# Side-chain swaps in a nanobody against a Corynebacterium DUF3806 protein

The target is a DUF3806 domain-containing protein from Corynebacterium.

Target sequence: MNTDNPADTQDIRPLTDEEQGWIDQNWQIASGQGMTKDTDSLTLGYQAARGKWELAPADDRPRAEHSVVGLGALIGQYICNFTDFEWGVRGEGSSAQWVLTNPDGEIIEPMQRMAELWSGSMKKTVGGYVDEVLEKYSGER

Starting nanobody, numbered sequentially: QVQLQESGGGLVQPGGSLRLSCAASGTTRKLYTAGWYRQAPGKERELVASILIIGSTDYAESVEGRFTISRDNVKNTLYLQMNSLKPEDTAMYYCRDELTSSWGQGTQVTVSS

Modelled complex:
């Protein structure tokens, strides 16, 4: 899980208006493509984006980092929509990490999890990963 | 569909400066993740500088310290400030919207005495 070290949580700042605007824009584009309806849609949208990326000619292919960040932001926002997690940024400059944190101080790193999904080191579908997170953090009432 | 128009290229002497602009139109989307690329004759197109939403910038080693990428979200315009220009910077410069993989038409920079 995450650390309960108060210094770690104190190093996390909220998103700026510009950063929030990007999150919102990224979500709107994915939603217009039908990717945000449910976690199966996340998986299918990921597979379509990954396939397009793999087949793109070299001079049209986006850098993998940009795809990982965009898709990581997508699943991160999906998680925020169904839990009490919120976005934050830990660190500065090139070492900055976008994280999700909740009132209990738990931390999720959606860009890192997307990198693991992208590389194949996480043996799950995108929707499967998100389902597990929601099951853990979306309690029944 | 986003349309990108570069401007600001031209002929400049070694050691000079230019500022390239890339105006985005045909959309209300902001150009949050974008980059400048260049292609010299006989060479492949290469990344020059990119700007990421997390507040980091990335530069090719050959231009680091001389070039600065920036963005104006109000004008929806990407800039490349190029200082201390060298003949090896001569190339067609393109901006790219990394979200949609859309390219501009390019602007020529020629560094020559």
């Amino acid at each position: 899980m995450n650390t309960d070290n108060p210094a770690d949580t104190q190093d996390i700042r909220p998103l700026t208006d510009e950063e929030q605007g990007w999150i919102d824009q990224n979500w709107q584009i994915a939603s217009g493509q039908g990717m945000t309806k449910d976690t199966d849609s996340l998986t299918l949208g990921y597979q379509a984006a990954r396939g397009k990326w793999e087949l793109a000619p070299a001079d049209d292919r986006p850098r993998a980092e940009h795809s990982v960040v965009g898709l990581g932001a997508l699943i991160g926002q999906y998680i925020c929509n169904f839990t009490d997690f919120e976005w934050g940024v830990r660190g500065e400059g090139s070492s900055a990490q976008w994280v999700l944190t909740n009132p209990d101080g738990e931390i999720i790193e959606p860009m890192q999890r997307m990198a693991e999904l992208w590389s194949g080191s996480m043996k799950k579908t995108v929707g499967g990963y998100v389902d597990e997170v929601l099951e853990k953090y979306s309690g029944e009432r | 569909q986003v349309q990108l128009q570069e401007s600001g290229g031209g002929l400049v002497q070694p050691g000079g400066s230019l500022r390239l602009s890339c105006a985005a139109s045909g959309t209300t989307r902001k150009l949050y993740t974008a980059g400048w690329y260049r292609q010299a004759p006989g060479k492949e197109r290469e990344l020059v500088a990119s700007i990421l939403i997390i507040g980091s910038t990335d530069y090719a080693e050959s231009v680091e310290g001389r070039f600065t990428i920036s963005r104006d979200n109000v004008k929806n315009t990407l800039y490349l400030q190029m200082n201390s220009l060298k003949p090896e910077d001569t190339a067609m410069y393109y901006c790219r919207d990394e979200l949609t993989s859309s390219w501009g038409q390019g602007t020529q920079v020629t560094v020559s005495s």

All structures and outcomes here are computed predictions, and none has been checked by experiment.

## The end of CDR3

Variant Ser101Trp is predicted to behave as an improved binder relative to the starting design, and becomes the reference for further swaps. The serine hydrogen-bonds to the backbone of target Asp60, whereas the tryptophan lies against target Lys52, Trp53, Ala56 and Pro62. Covering this largely nonpolar patch probably outweighs the lost bond.

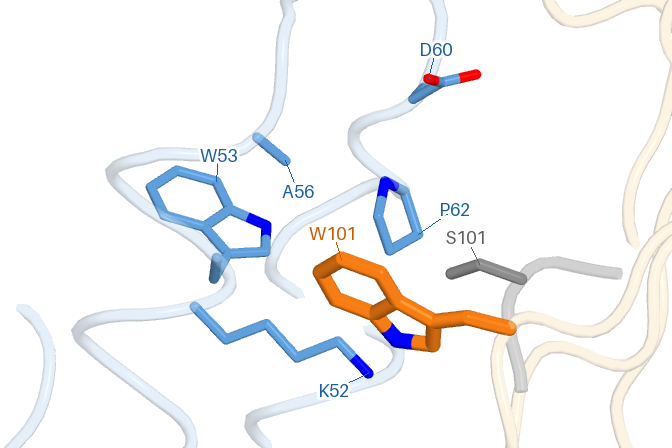
Ser101Trp, with the old side chain in gray, the new one in orange, and target Lys52, Trp53, Ala56, Asp60 and Pro62 in blue. Throughout, dashed lines are the polar contacts of just the one model drawn; only those that persist from model to model count as bonds in the text.

## CDR1 and CDR2

Against the reference, Tyr32Leu is computed to be far worse and is dropped. This CDR1 tyrosine rests on Gly21, Trp22 and Gln25 of a target helix. The leucine variant cannot be placed reliably on the target, so no new contacts are available to explain the loss.

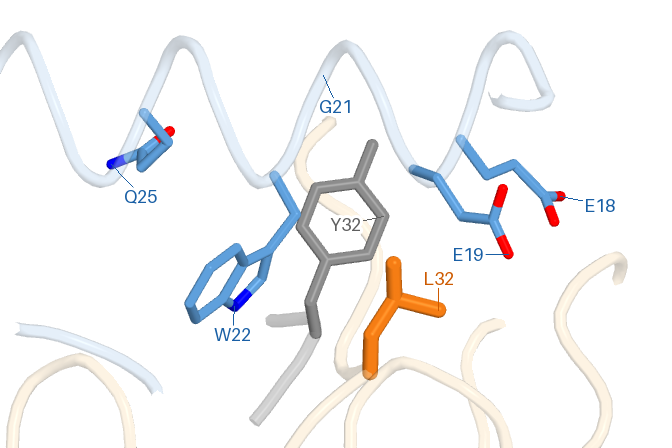
Tyr32Leu beside target Glu18, Glu19, Gly21, Trp22 and Gln25.

In the Ser50Lys variant, predicted recognition of the target is far poorer, so serine stays. This CDR2 residue only grazes target His66, and lysine leaves the binding arrangement uncertain. A long, positive side chain may be hard to accommodate near target Arg63.

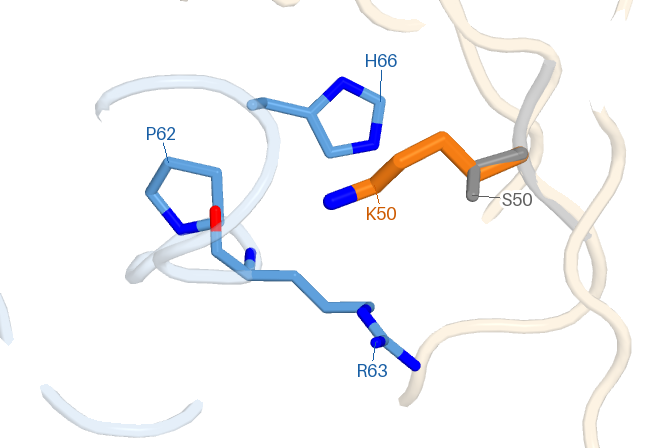
Ser50Lys laid onto the earlier design's pose, with target Pro62, Arg63 and His66.

Variant Ile53Phe is expected to bind about as well as the reference and is not retained. Both side chains reach from CDR2 to target Glu18, Glu19, Trp22 and Trp98. The ring appears to fit, but finds no partner that isoleucine lacks.

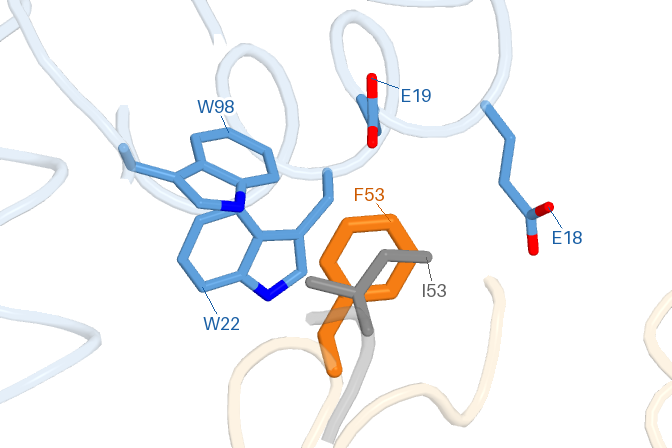
Ile53Phe with target Glu18, Glu19, Trp22 and Trp98.

Compared with the reference, Arg29Phe is predicted to be better and is carried forward. Both residues lean on target Gln25 from CDR1, while binder Arg96 gains a salt bridge to target Asp60. The local contact does not explain the gain, which may be partly indirect.

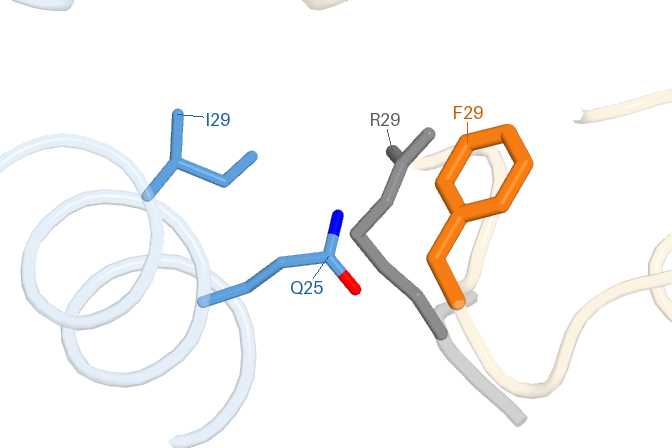
Arg29Phe near target Gln25 and Ile29.

## CDR3 contacts

In the Trp101Ser variant, modelled recognition is poorer, and tryptophan is kept. Restoring serine gives up target Lys52, Trp53, Ala56 and Pro62 with no lasting contact in return. This supports the inference that the large ring contributes by covering that patch.

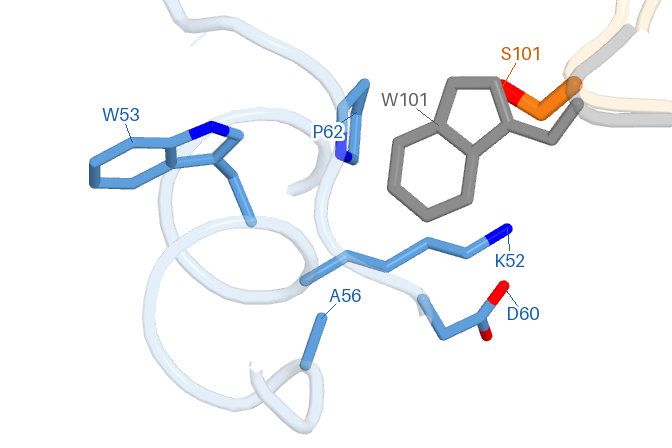
Trp101Ser with target Lys52, Trp53, Ala56, Asp60 and Pro62.

Variant Leu99Asn is predicted to behave much like the reference, which stands. Leucine sits against target Gln25 and Ile29, while asparagine merely brushes target Asn26 and Ile29. The leucine's packing therefore seems to contribute little.

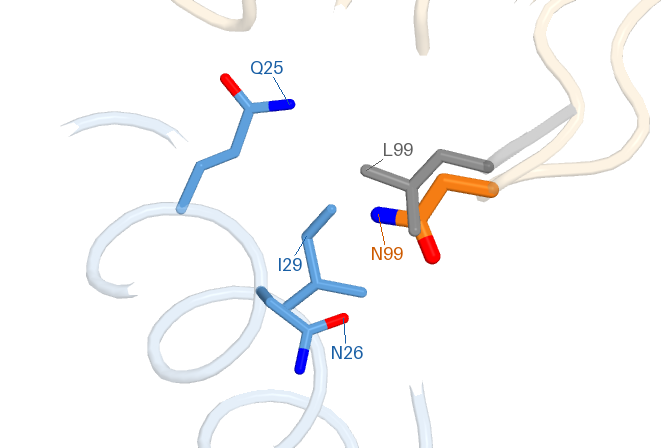
Leu99Asn beside target Gln25, Asn26 and Ile29.

## Along the target helix bearing Trp22 and Gln25

Relative to the reference, Tyr32Arg is computed to be far worse and is discarded. Tyrosine now contacts target Glu18, Gly21, Trp22 and Gln25, whereas arginine yields no dependable complex. Despite the nearby target glutamates, a flexible, charged side chain seems a poor substitute.

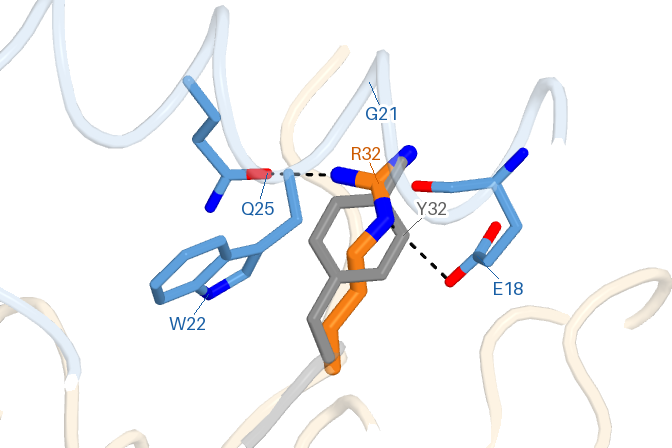
Tyr32Arg with target Glu18, Gly21, Trp22 and Gln25.

In the Tyr32Asp variant, predicted recognition is also far poorer, and tyrosine stays. Its packing along the helix again gives way to an uncertain placement. Aspartate offers little nonpolar surface to target Trp22 and may be repelled by target Glu18.

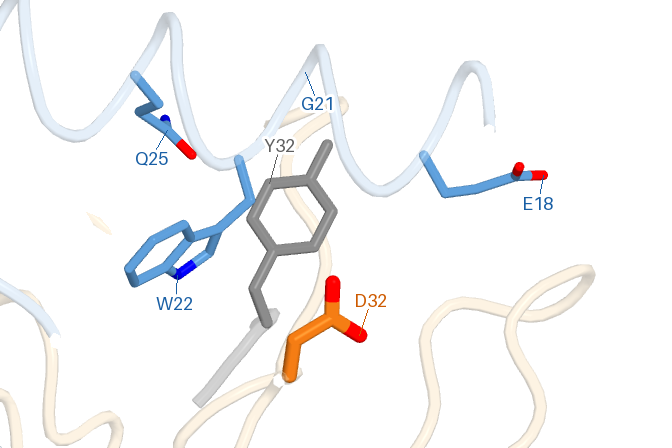
Tyr32Asp with target Glu18, Gly21, Trp22 and Gln25.

Variant Leu99Gln is modelled as an improved binder and becomes the reference. Glutamine preserves the leucine's contact with target Ile29 and turns simple packing on target Gln25 into a hydrogen bond. Being one methylene longer than asparagine, it plausibly carries its amide far enough to pair with the helix.

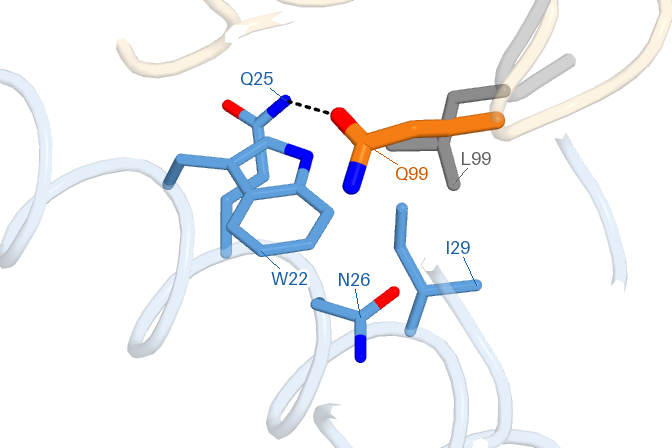
Leu99Gln beside target Trp22, Gln25, Asn26 and Ile29.

Against the reference, Ile53Met is predicted to be equivalent and is not adopted. Methionine meets target Glu18, Glu19, Trp22 and Trp98, just as isoleucine does. The site seems to accept several hydrophobic shapes without rewarding extra length.

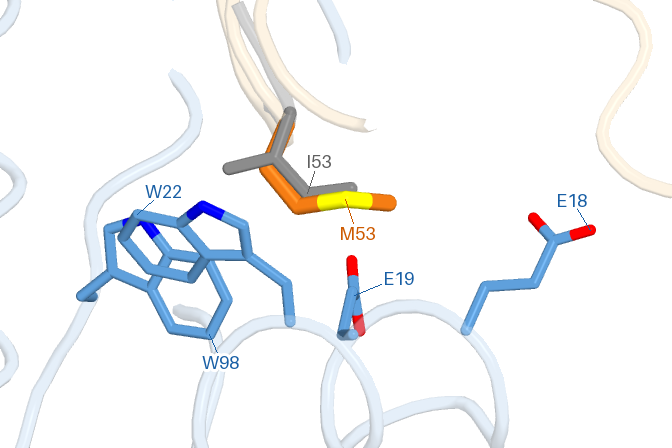
Ile53Met with target Glu18, Glu19, Trp22 and Trp98.

In the Tyr32Thr/Ile53Phe variant, computed recognition is poorer, and neither swap is kept. Threonine touches and hydrogen-bonds to target Trp22 but loses the tyrosine's other partners. Phenylalanine retains target Trp22 and Trp98 without Glu18 or Glu19, and binder Arg71 loses its salt bridge to target Glu18. Ile53Phe alone is neutral in an earlier background, which casts suspicion on threonine, although the swaps may interact.

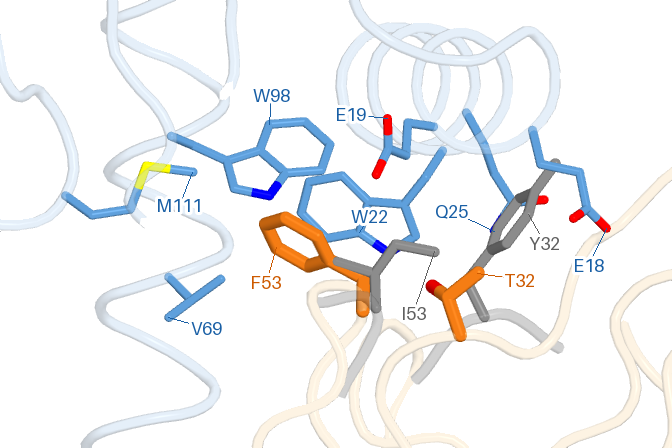
Tyr32Thr/Ile53Phe with target residues including Glu18, Glu19, Trp22, Gln25 and Trp98.

Variant Tyr32Asn is predicted to be a severely compromised binder and is set aside. Of the tyrosine's partners, asparagine keeps only target Trp22, and binder Gln99 loses touch with target Ile29. A small polar amide probably makes a poor cover for the tryptophan ring.

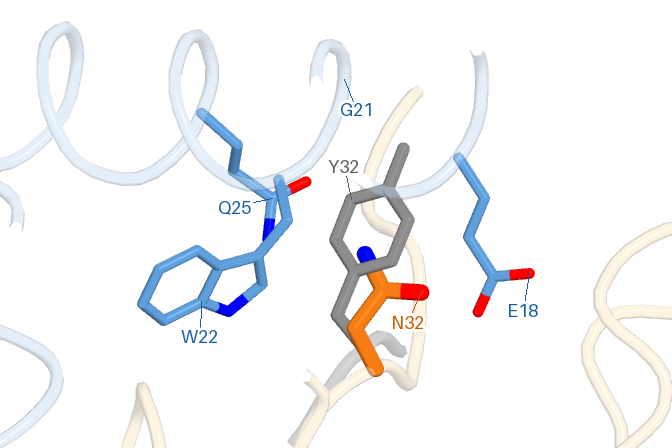
Tyr32Asn with target Glu18, Gly21, Trp22 and Gln25.

Compared with the present reference, Tyr32Leu is computed to be better and is carried forward. Leucine keeps target Trp22 and trades Glu18, Gly21 and Gln25 for Glu19. Binder Lys30 settles against target Gly21 and Trp22, and binder Thr33 gains a hydrogen bond to target His66. Meanwhile, target Glu18 loses its packing with binder Ile53, its salt bridge to Arg71 and its hydrogen bond to Asn73.

The same swap is far worse before Arg29Phe and Leu99Gln are present. One or both may let CDR1 adopt this shifted arrangement.

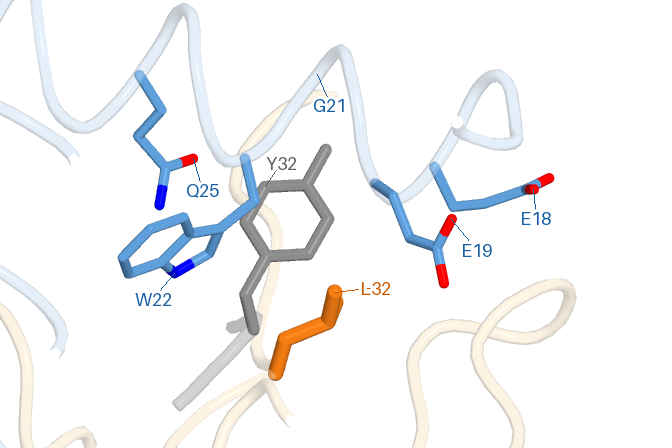
Tyr32Leu beside target Glu18, Glu19, Gly21, Trp22 and Gln25.

In the Phe29Tyr variant, predicted recognition is poorer, so phenylalanine remains. Either ring rests on target Gln25, but binder Lys30 loses target Gly21 and Trp22, and binder Leu32 loses target Glu19. The added hydroxyl may unsettle CDR1 more than new CDR2 contacts with target Glu18 and Glu19 can offset.

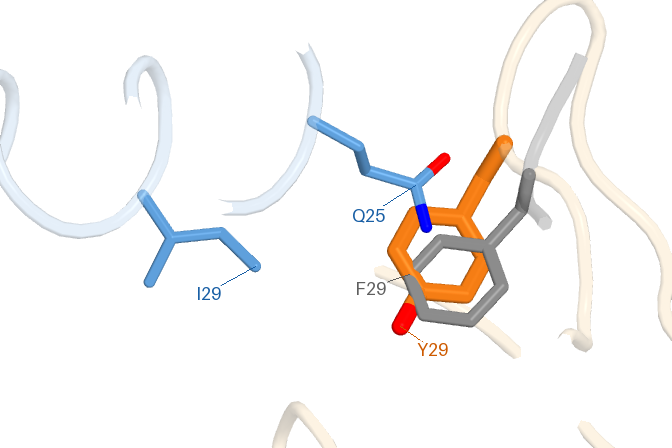
Phe29Tyr near target Gln25 and Ile29.

## Across the CDR1 and CDR2 face

Variant Thr33Ser/Ile53Pro is expected to behave as an improved binder and becomes the reference. Serine keeps the threonine's contact with target Trp22 and hydrogen bond to target His66. Proline, like isoleucine, meets target Trp22, Val69 and Trp98. The new contacts come from neighbouring binder Ile54, which reaches target Val89, Ala96 and Gln97. Proline may shape CDR2 toward these strand residues, but neither swap is tested alone, so the gain belongs to the pair.

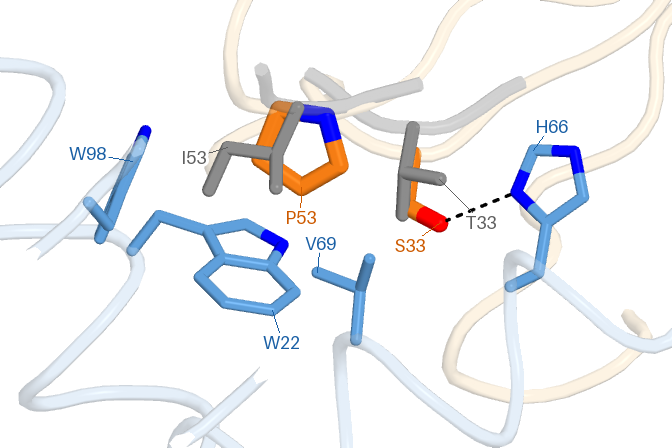
Thr33Ser/Ile53Pro with target Trp22, His66, Val69 and Trp98.

Against the reference, Phe29Met is predicted to be equivalent and is not retained. Methionine preserves the packing on target Gln25 and adds a backbone hydrogen bond to it, without evident benefit. An aromatic ring thus seems unnecessary here.

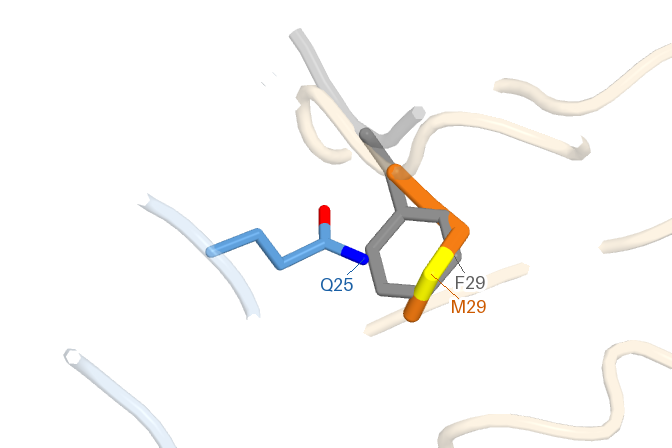
Phe29Met beside target Gln25.

## The whole interface

The best design carries Arg29Phe/Tyr32Leu/Thr33Ser/Ile53Pro/Leu99Gln/Ser101Trp. It is predicted to be a far better binder than the starting nanobody, and its interface is modelled with confidence.

Final sequence: QVQLQESGGGLVQPGGSLRLSCAASGTTFKLLSAGWYRQAPGKERELVASILPIGSTDYAESVEGRFTISRDNVKNTLYLQMNSLKPEDTAMYYCRDEQTWSWGQGTQVTVSS

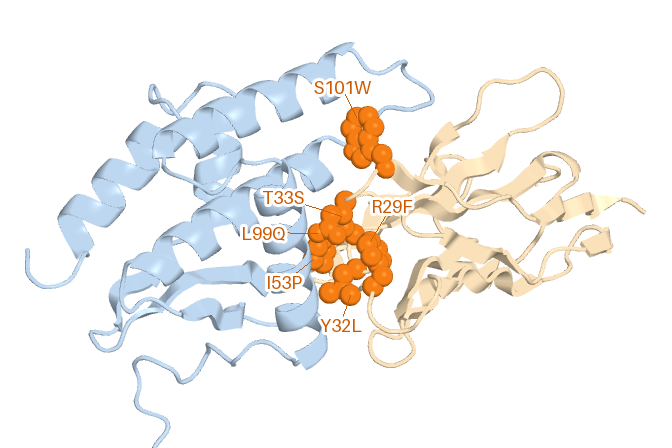
The final complex, with the target in pale blue, the binder in pale orange and the side chains that differ from the start as orange spheres.

The predictions favor a binder that gathers around target Trp22 and covers the adjoining Val69 and Trp98. Binder Leu32, Pro53 and Ile54 supply nonpolar surface there, while a small hydroxyl residue at 33 bonds to target His66. Binder position 29 suits a nonpolar side chain, phenylalanine or methionine, against target Gln25.

In CDR3, they favor tryptophan at 101 for the patch around target Trp53 and Pro62, and glutamine at 99, which bonds to target Gln25 and Asn26 in the final complex. Salt bridges join binder Asp58 to target Arg63 and binder Arg96 to target Asp60, though no swap tests them.

The predictions disfavor lysine at binder position 50, tyrosine in place of Phe29, and charged or small polar residues at 32, and they show no gain from extra bulk at 53. Leucine at 32 is favored only in the background that already holds Phe29 and Gln99.